Researcher: The target is an HPt domain-containing protein from Roseburia.

Target sequence: MLTHEFEIRKSSVEMERNMTLSECYEEMGADLHEVLRRLKTEERIGKFLKLILKDTNYESLCKALEEKNYEQAFTYIHNLKGLAMNLGLTPLLVPAQELCEELRDGEPERELKPLLDEVAAAYQKVLGIVERLD

Starting minibinder: EEEEEEEEETEEEEEEEEEEAEEEFYKYLEEDLEDFEEYLEKERKNGGFTDEDVENQLEQFRKLIKYDIPEFLESLQ

Predicted complex (target, then binder):
């Protein structure tokens, strides 16, 4: 079941319907109006959102954490945080900020798994929404 | 060989049009970058973003607009 949905995630067809930019931000619980002030046009915001599907920061973060390379992990979560700020990805920004601060000074002082799980859940939610954007 | 000369002129005209379109795109991006920098500076002064937040957003914005160049040029074909 999950494997089937994963393969369909790269396809445009099996999601119930495509979404407008406004619907995407509404489903994320984020404020499109604030992002428009930063990025000017819906066309630009839509193009940038679709680039998230090609972004590798999250995958690189996970690899760095597996290798316990906390300096590299900080770089990638810091990048992901900046991307979330640019695009107004509020549900991702909050957990990304928290993980970013835990990794800022190198070796973490607390367990990372709860923080990474929150980032992963938010990231997957954003991907699922962006994949349905027109 | 008049046909060969027309083909050469057509190819040169297409190359010039692509160069002009690329230059116009870079000029557009430069204005966007300046506008974005101005916006972030205002937010920093109002206490909305830290210095680090501003630098991070600028860096990510530069990366995002770089992806626009190839797709813009491709759309001209």
């Amino acid at each position: 079941m999950l494997t089937h949905e994963f393969e369909i995630r790269k396809s445009s067809v099996e999601m119930e319907r495509n979404m407008t930019l406004s619907e995407c931000y509404e489903e994320m619980g984020a404020d499109l109006h604030e992002v428009l002030r930063r990025l000017k046009t819906e066309e630009r915001i839509g193009k940038f959102l679709k680039l998230i599907l090609k972004d590798t920061n999250y995958e690189s973060l996970c690899k760095a954490l597996e290798e316990k390379n906390y300096e590299q992990a900080f770089t990638y979560i810091h990048n992901l945080k900046g991307l979330a700020m640019n695009l107004g990805l509020t549900p991702l920004l909050v957990p990304a900020q928290e993980l970013c601060e835990e990794l800022r000074d190198g070796e973490p002082e607390r367990e990372l798994k709860p923080l990474l799980d929150e980032v992963a859940a938010a990231y997957q939610k954003v991907l699922g929404i962006v994949e349905r954007l027109d | 060989e008049e046909e060969e000369e027309e083909e050469e002129e057509t190819e040169e005209e297409e190359e010039e049009e692509e160069e002009e379109a690329e230059e116009e795109f870079y000029k557009y991006l430069e204005e966007d970058l300046e506008d974005f920098e101005e916006y972030l500076e205002k937010e920093r002064k109002n206490g909305g973003f830290t210095d680090e937040d501003v630098e991070n957003q600028l860096e990510q914005f530069r990366k995002l607009i770089k992806y626009d160049i190839p797709e813009f040029l491709e759309s001209l074909q």

Modeller: Every structure and every gain, loss or tie here is computed, not measured.

Researcher: What happens with binder phenylalanine 36 to methionine, glutamine 57 to glutamate and glutamine 60 to methionine?

Modeller: This candidate ranks far worse, with no reliable pose. Originally, first-helix Phe36 rests against target Arg38 and Asn86, while second-helix Gln57 and Gln60 hydrogen-bond to target Asn86 and Asn79, respectively. No single substitution can be blamed.

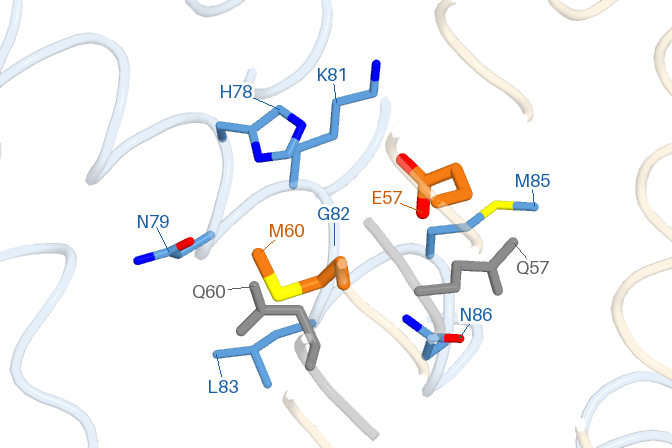
Glutamine 60 to methionine and glutamine 57 to glutamate near target Asn79, Met85 and Asn86, with old side chains gray, new ones orange and target residues blue. Dashes in these pictures mark polar contacts in a single prediction; the text counts only contacts that most of the models share.

Researcher: Glutamine 57 to methionine with glutamine 60 to glycine?

Modeller: It ranks far worse and finds no dependable placement. Glycine removes the side chain lying across target Asn79, Gly82 and Leu83 and may loosen the helix, though its share is unknown.

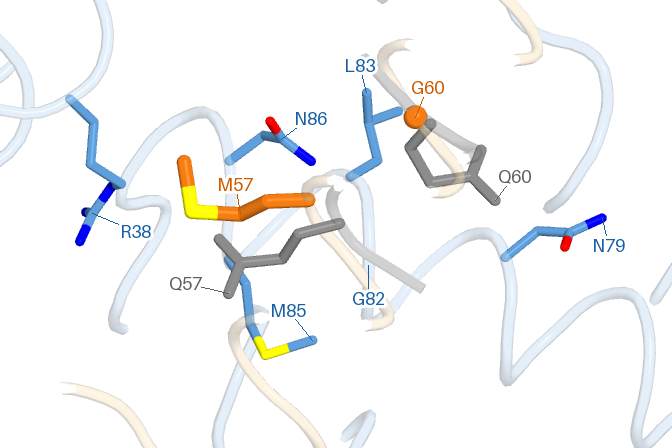
Glutamine 57 to methionine and glutamine 60 to glycine, overlaid on the earlier pose near target Asn79, Met85 and Asn86.

Researcher: Glutamate 52 to lysine, phenylalanine 61 to histidine and lysine 63 to methionine, all in the second helix?

Modeller: Far worse, with the pose unresolved. Binder Glu52 pairs with target Arg104, which lysine could repel. Histidine is more polar than Phe61, which nestles against target Leu39 and Phe48. Binder Lys63 only grazes the target.

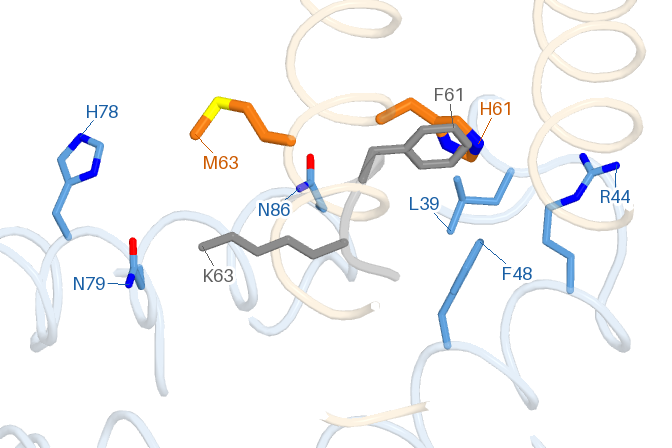
Phenylalanine 61 to histidine and lysine 63 to methionine near target Leu39, Phe48 and Asn79.

Researcher: Glutamate 16 to alanine, aspartate 32 to serine and glutamine 57 to methionine?

Modeller: The ranking is far worse, and placement is uncertain. In the binder's first helix, Glu16 has no lasting target contact, but Asp32 forms a salt bridge with target Arg44 that uncharged serine cannot make. Whether that matters is unclear.

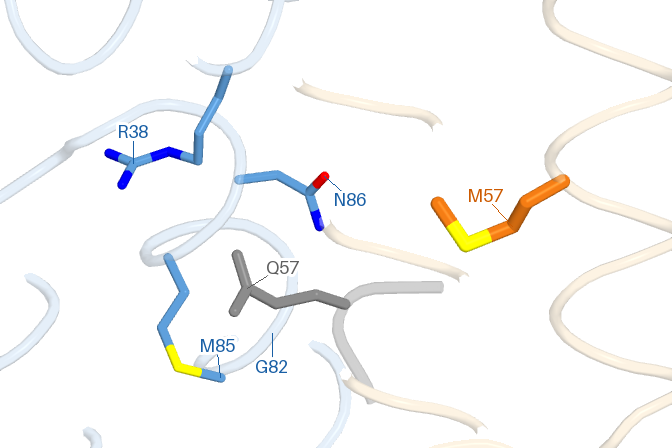
Glutamine 57 to methionine, overlaid on the earlier pose near target Arg38, Met85 and Asn86.

Researcher: Glutamate 52 to lysine with leucine 64 to arginine?

Modeller: That ranks far worse, without a trustworthy pose. Second-helix Leu64 sits against target Phe48, Leu51 and Leu83. Putting a charge into that oily patch is probably costly, as may be the charge reversal at 52.

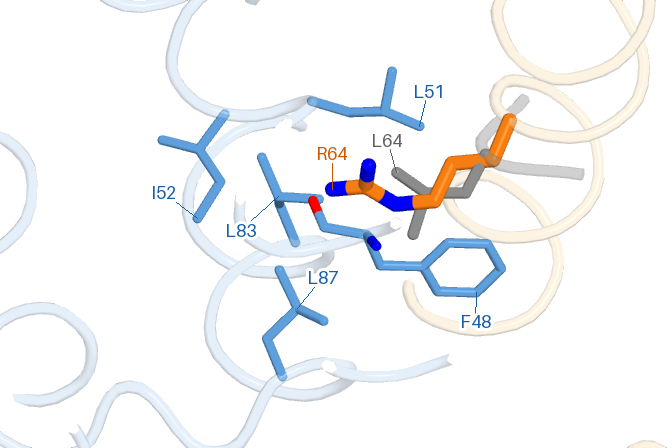
Leucine 64 to arginine, overlaid on the earlier pose near target Phe48, Leu51 and Leu83.

Researcher: Aspartate 32 to lysine and glutamate 52 to aspartate?

Modeller: This pair ranks far worse, and no clear pose emerges. Lysine would face target Arg44 with a like charge, while the shorter aspartate might fall short of target Arg104.

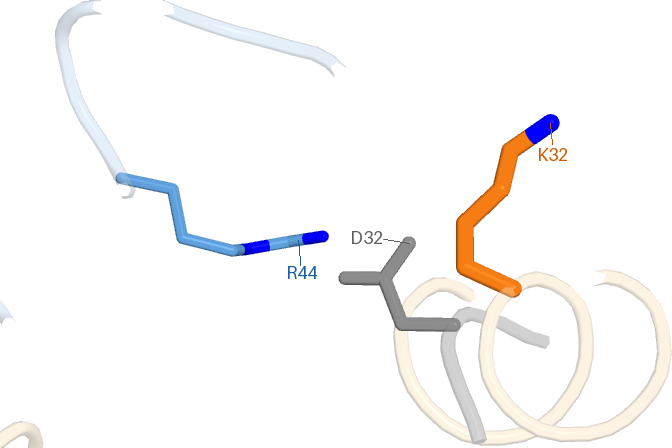
Aspartate 32 to lysine, overlaid on the earlier pose beside target Arg44.

Researcher: Tyrosine 39 to glutamine, aspartate 53 to methionine and glutamine 60 to methionine?

Modeller: Far worse, with no settled pose. The binder gives up first-helix Tyr39's ring against target Arg37 and Arg38, second-helix Asp53's salt bridge to target Lys81, and Gln60's hydrogen-bonding amide. Any could contribute.

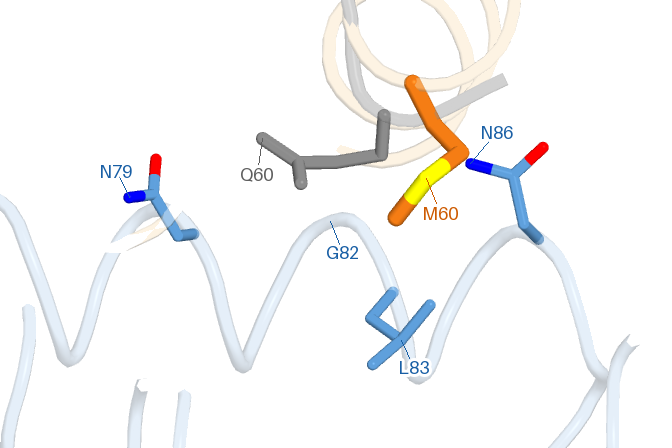
Glutamine 60 to methionine, overlaid on the earlier pose near target Asn79, Gly82 and Leu83.

Researcher: Glutamate 9 to leucine and glutamine 57 to phenylalanine?

Modeller: The candidate ranks far worse and cannot be placed reliably. First-helix Glu9 makes no sustained target contact, so I suspect the rigid ring fits poorly beside target Met85 and Asn86.

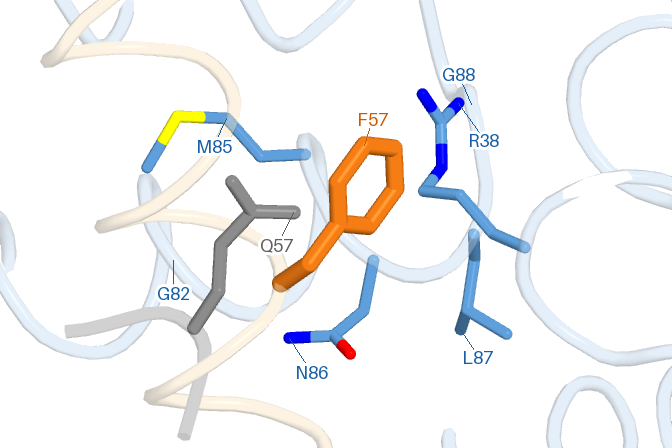
Glutamine 57 to phenylalanine, overlaid on the earlier pose near target Arg38, Met85 and Asn86.

Researcher: Glutamine 57 to methionine with tyrosine 67 to leucine?

Modeller: This ranks far better and becomes the working design. Binder Met57 keeps the backbone hydrogen bond to target Asn86 and extends its packing from Met85 to Arg38 and Asn86, as a flexible, nonpolar chain can. Second-helix Leu67 touches target Leu51, as tyrosine did. Since Met57 also appears in poorly ranked candidates, it cannot take sole credit.

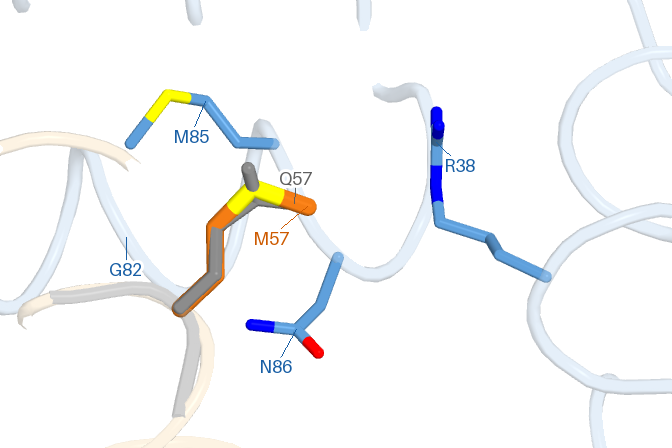
Glutamine 57 to methionine near target Arg38, Met85 and Asn86.

Researcher: From there, glutamate 52 to serine and aspartate 53 to glutamate?

Modeller: It ranks worse, and the pose shifts. Neither position holds a contact any longer, giving up links to target His78, Arg104, Lys81 and Met85. Binder Asn56 also loses a hydrogen bond to target His78. New first-helix contacts apparently do not compensate.

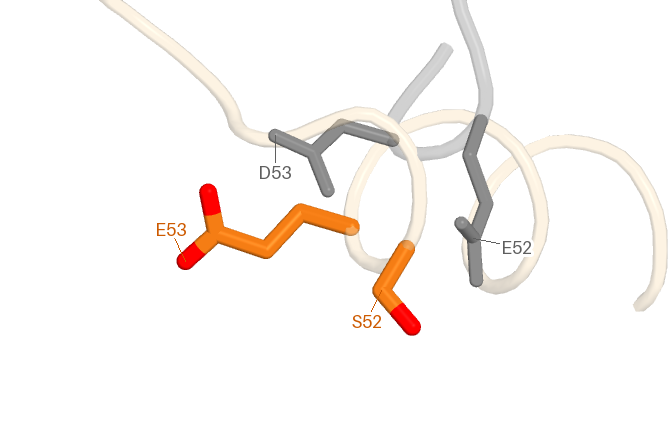
Glutamate 52 to serine and aspartate 53 to glutamate, with the old binder overlaid on the new pose and no target residue near enough to draw.

Researcher: Aspartate 32 to serine with glutamate 52 to aspartate?

Modeller: The ranking is about level, so the working design stays. Binder Ser32 trades the salt bridge for a hydrogen bond to target Arg44 and packs against Arg44 and Phe48, while binder Asp35 takes over the bridge. Binder Asp52 still bonds to target His78 but loses Arg104. Gains and losses may cancel.

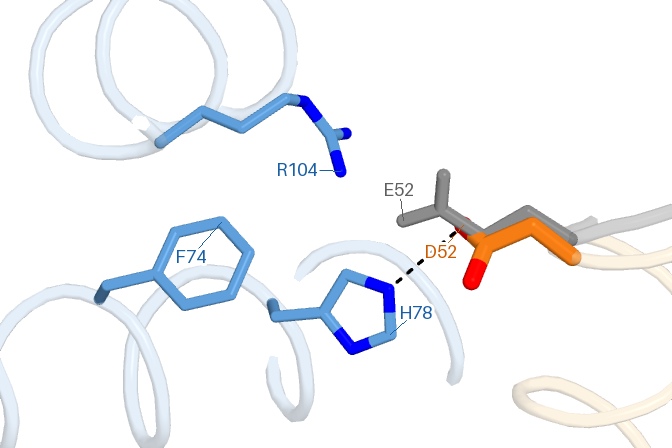
Glutamate 52 to aspartate near target His78 and Arg104.

Researcher: Phenylalanine 61 to tryptophan and glutamate 71 to aspartate?

Modeller: Together they rank worse. Binder Trp61 keeps target Leu39 and Phe48 and adds Arg44. Shortening second-helix Glu71 drops its salt bridge to target Lys47, leaving a faint touch on Lys54. Binder Tyr39 also loses a hydrogen bond to target Arg38. The larger ring may disturb the fit, but it is not tested alone.

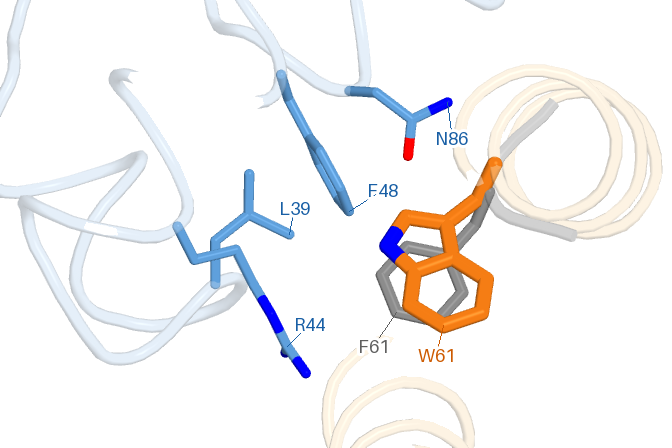
Phenylalanine 61 to tryptophan near target Leu39, Arg44 and Phe48.

Researcher: Phenylalanine 49 to tyrosine and asparagine 56 to glutamine?

Modeller: These rank far worse. The binder's loop residue 49 goes from brushing target Arg38 and Met85 to resting on Met85. Second-helix Gln56 keeps asparagine's hydrogen bonds to target His78 and adds Lys81 contact. Elsewhere, binder Phe36 and Leu64 lose target Leu39 and Leu51, respectively. The longer amide might displace the helices, but these contacts hardly explain such a drop.

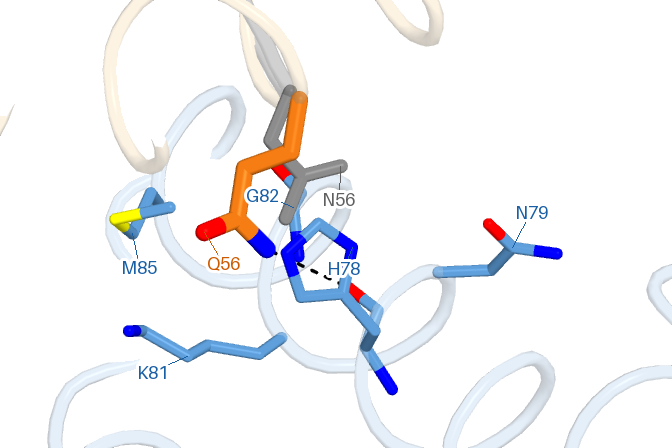
Asparagine 56 to glutamine near target His78, Lys81 and Met85.

Researcher: Aspartate 32 to serine, phenylalanine 49 to tyrosine and glutamate 71 to aspartate?

Modeller: This combination ranks better, and all three carry forward. Binder Ser32 again bonds to target Arg44 and meets Phe48, and nearby binder Tyr28 gains packing on target Arg44, Lys47 and Phe48. Binder Tyr49 now hydrogen-bonds to target Arg38, replacing Tyr39's bond, and position 71 switches its salt bridge from target Lys47 to Lys54. Each substitution has appeared without a gain, so context seems important.

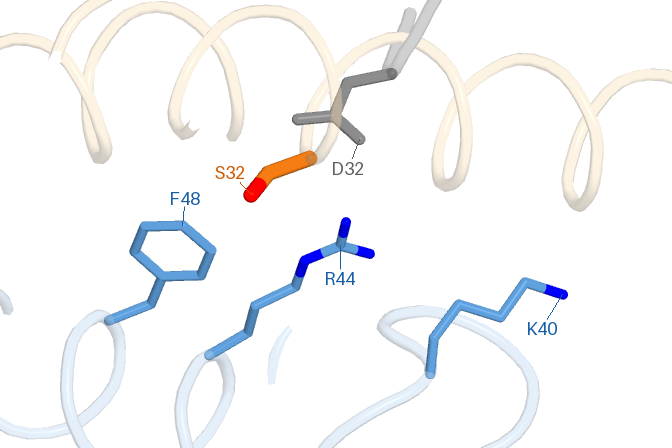
Aspartate 32 to serine near target Lys40, Arg44 and Phe48.

Researcher: Glutamate 52 to glutamine, lysine 63 to serine and leucine 64 to proline?

Modeller: Far worse, with no credible pose. Proline likely disrupts the helix where binder Leu64 meets target Phe48, Leu51, Leu83 and Leu87. Glutamine also removes the charge paired with target Arg104, whereas binder Lys63 has little contact to lose.

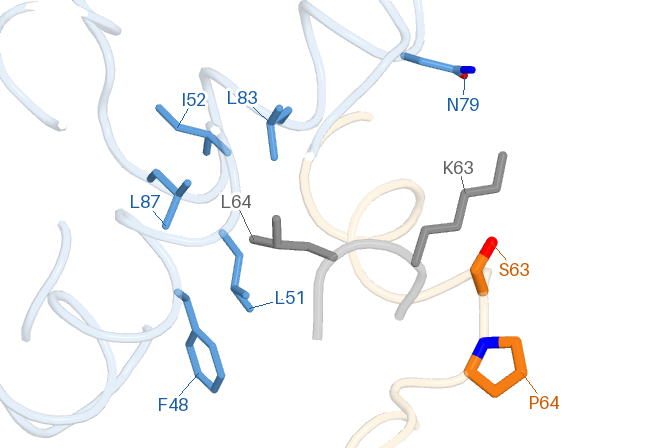
Leucine 64 to proline and lysine 63 to serine, overlaid on the earlier pose near target Phe48, Asn79 and Leu83.

Researcher: Phenylalanine 36 to histidine and aspartate 53 to glutamate?

Modeller: The pair ranks better and joins the working design. Binder His36 still lies against target Arg38 and Leu39, and its polar ring now hydrogen-bonds to Asn86, which binder Phe61 also reaches. Binder Glu53 keeps target Met85 but loses the Lys81 salt bridge. The new hydrogen bond plausibly helps, though it is not isolated.

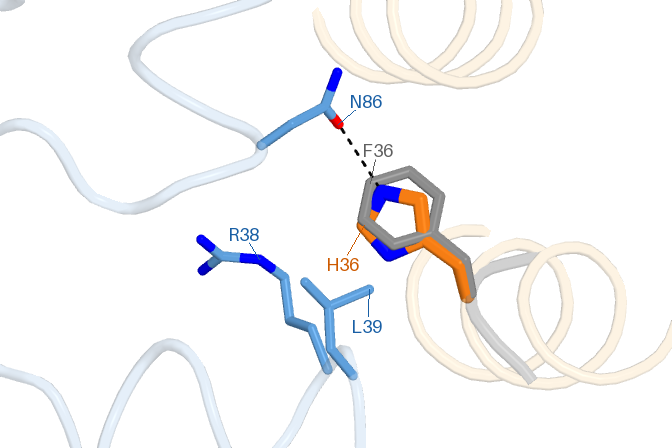
Phenylalanine 36 to histidine near target Arg38, Leu39 and Asn86.

Researcher: Glutamate 16 to alanine with glutamine 60 to glycine?

Modeller: The ranking is essentially unchanged, so neither is kept. Position 16 stays clear of the target. Binder Gly60 gives up target Asn79, Gly82 and Leu83 and only skims Asn86, while binder Leu64 loses target Phe48. The contacts do not explain the tie, but Gln60 seems dispensable in this background.

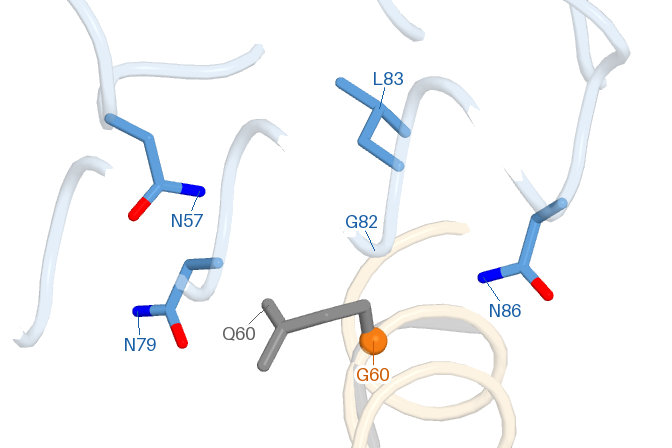
Glutamine 60 to glycine near target Asn79, Gly82 and Leu83.

Researcher: Which design comes out best?

Modeller: The working design, which ranks far better than the start and has a confidently predicted interface. Its substituted residues are Ser32, His36, Tyr49, Glu53, Met57, Leu67 and Asp71.

Its sequence: EEEEEEEEETEEEEEEEEEEAEEEFYKYLEESLEDHEEYLEKERKNGGYTDEEVENMLEQFRKLIKLDIPDFLESLQ

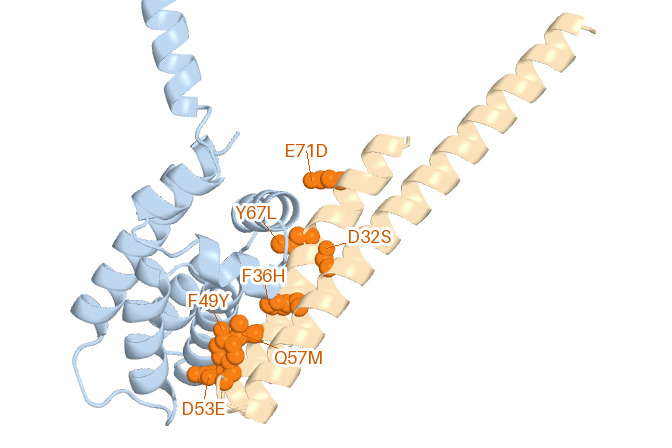
The final complex, with the target pale blue, the binder pale orange and side chains differing from the start as orange spheres.

Researcher: What does this target want from a binder?

Modeller: The predictions favor nonpolar Phe61, Leu64 and Ile65 over the target patch around Phe48, with flexible Met57 beside target Met85 and Asn86, introduced together with Leu67. Around these, they favor small, polar Ser32 at target Arg44, and hydrogen-bonding rings His36 and Tyr49 at target Asn86 and Arg38, respectively. Binder Asn56 and an acid at 52 hold target His78, while binder Asp35, Asp68 and Asp71 complement target Arg44, Lys47 and Lys54.

Candidates rank worse with lysine at binder positions 32 or 52, arginine or proline at 64, phenylalanine at 57, glutamine at 56, or histidine or tryptophan at 61. All come with other substitutions, so these are cautions rather than isolated effects.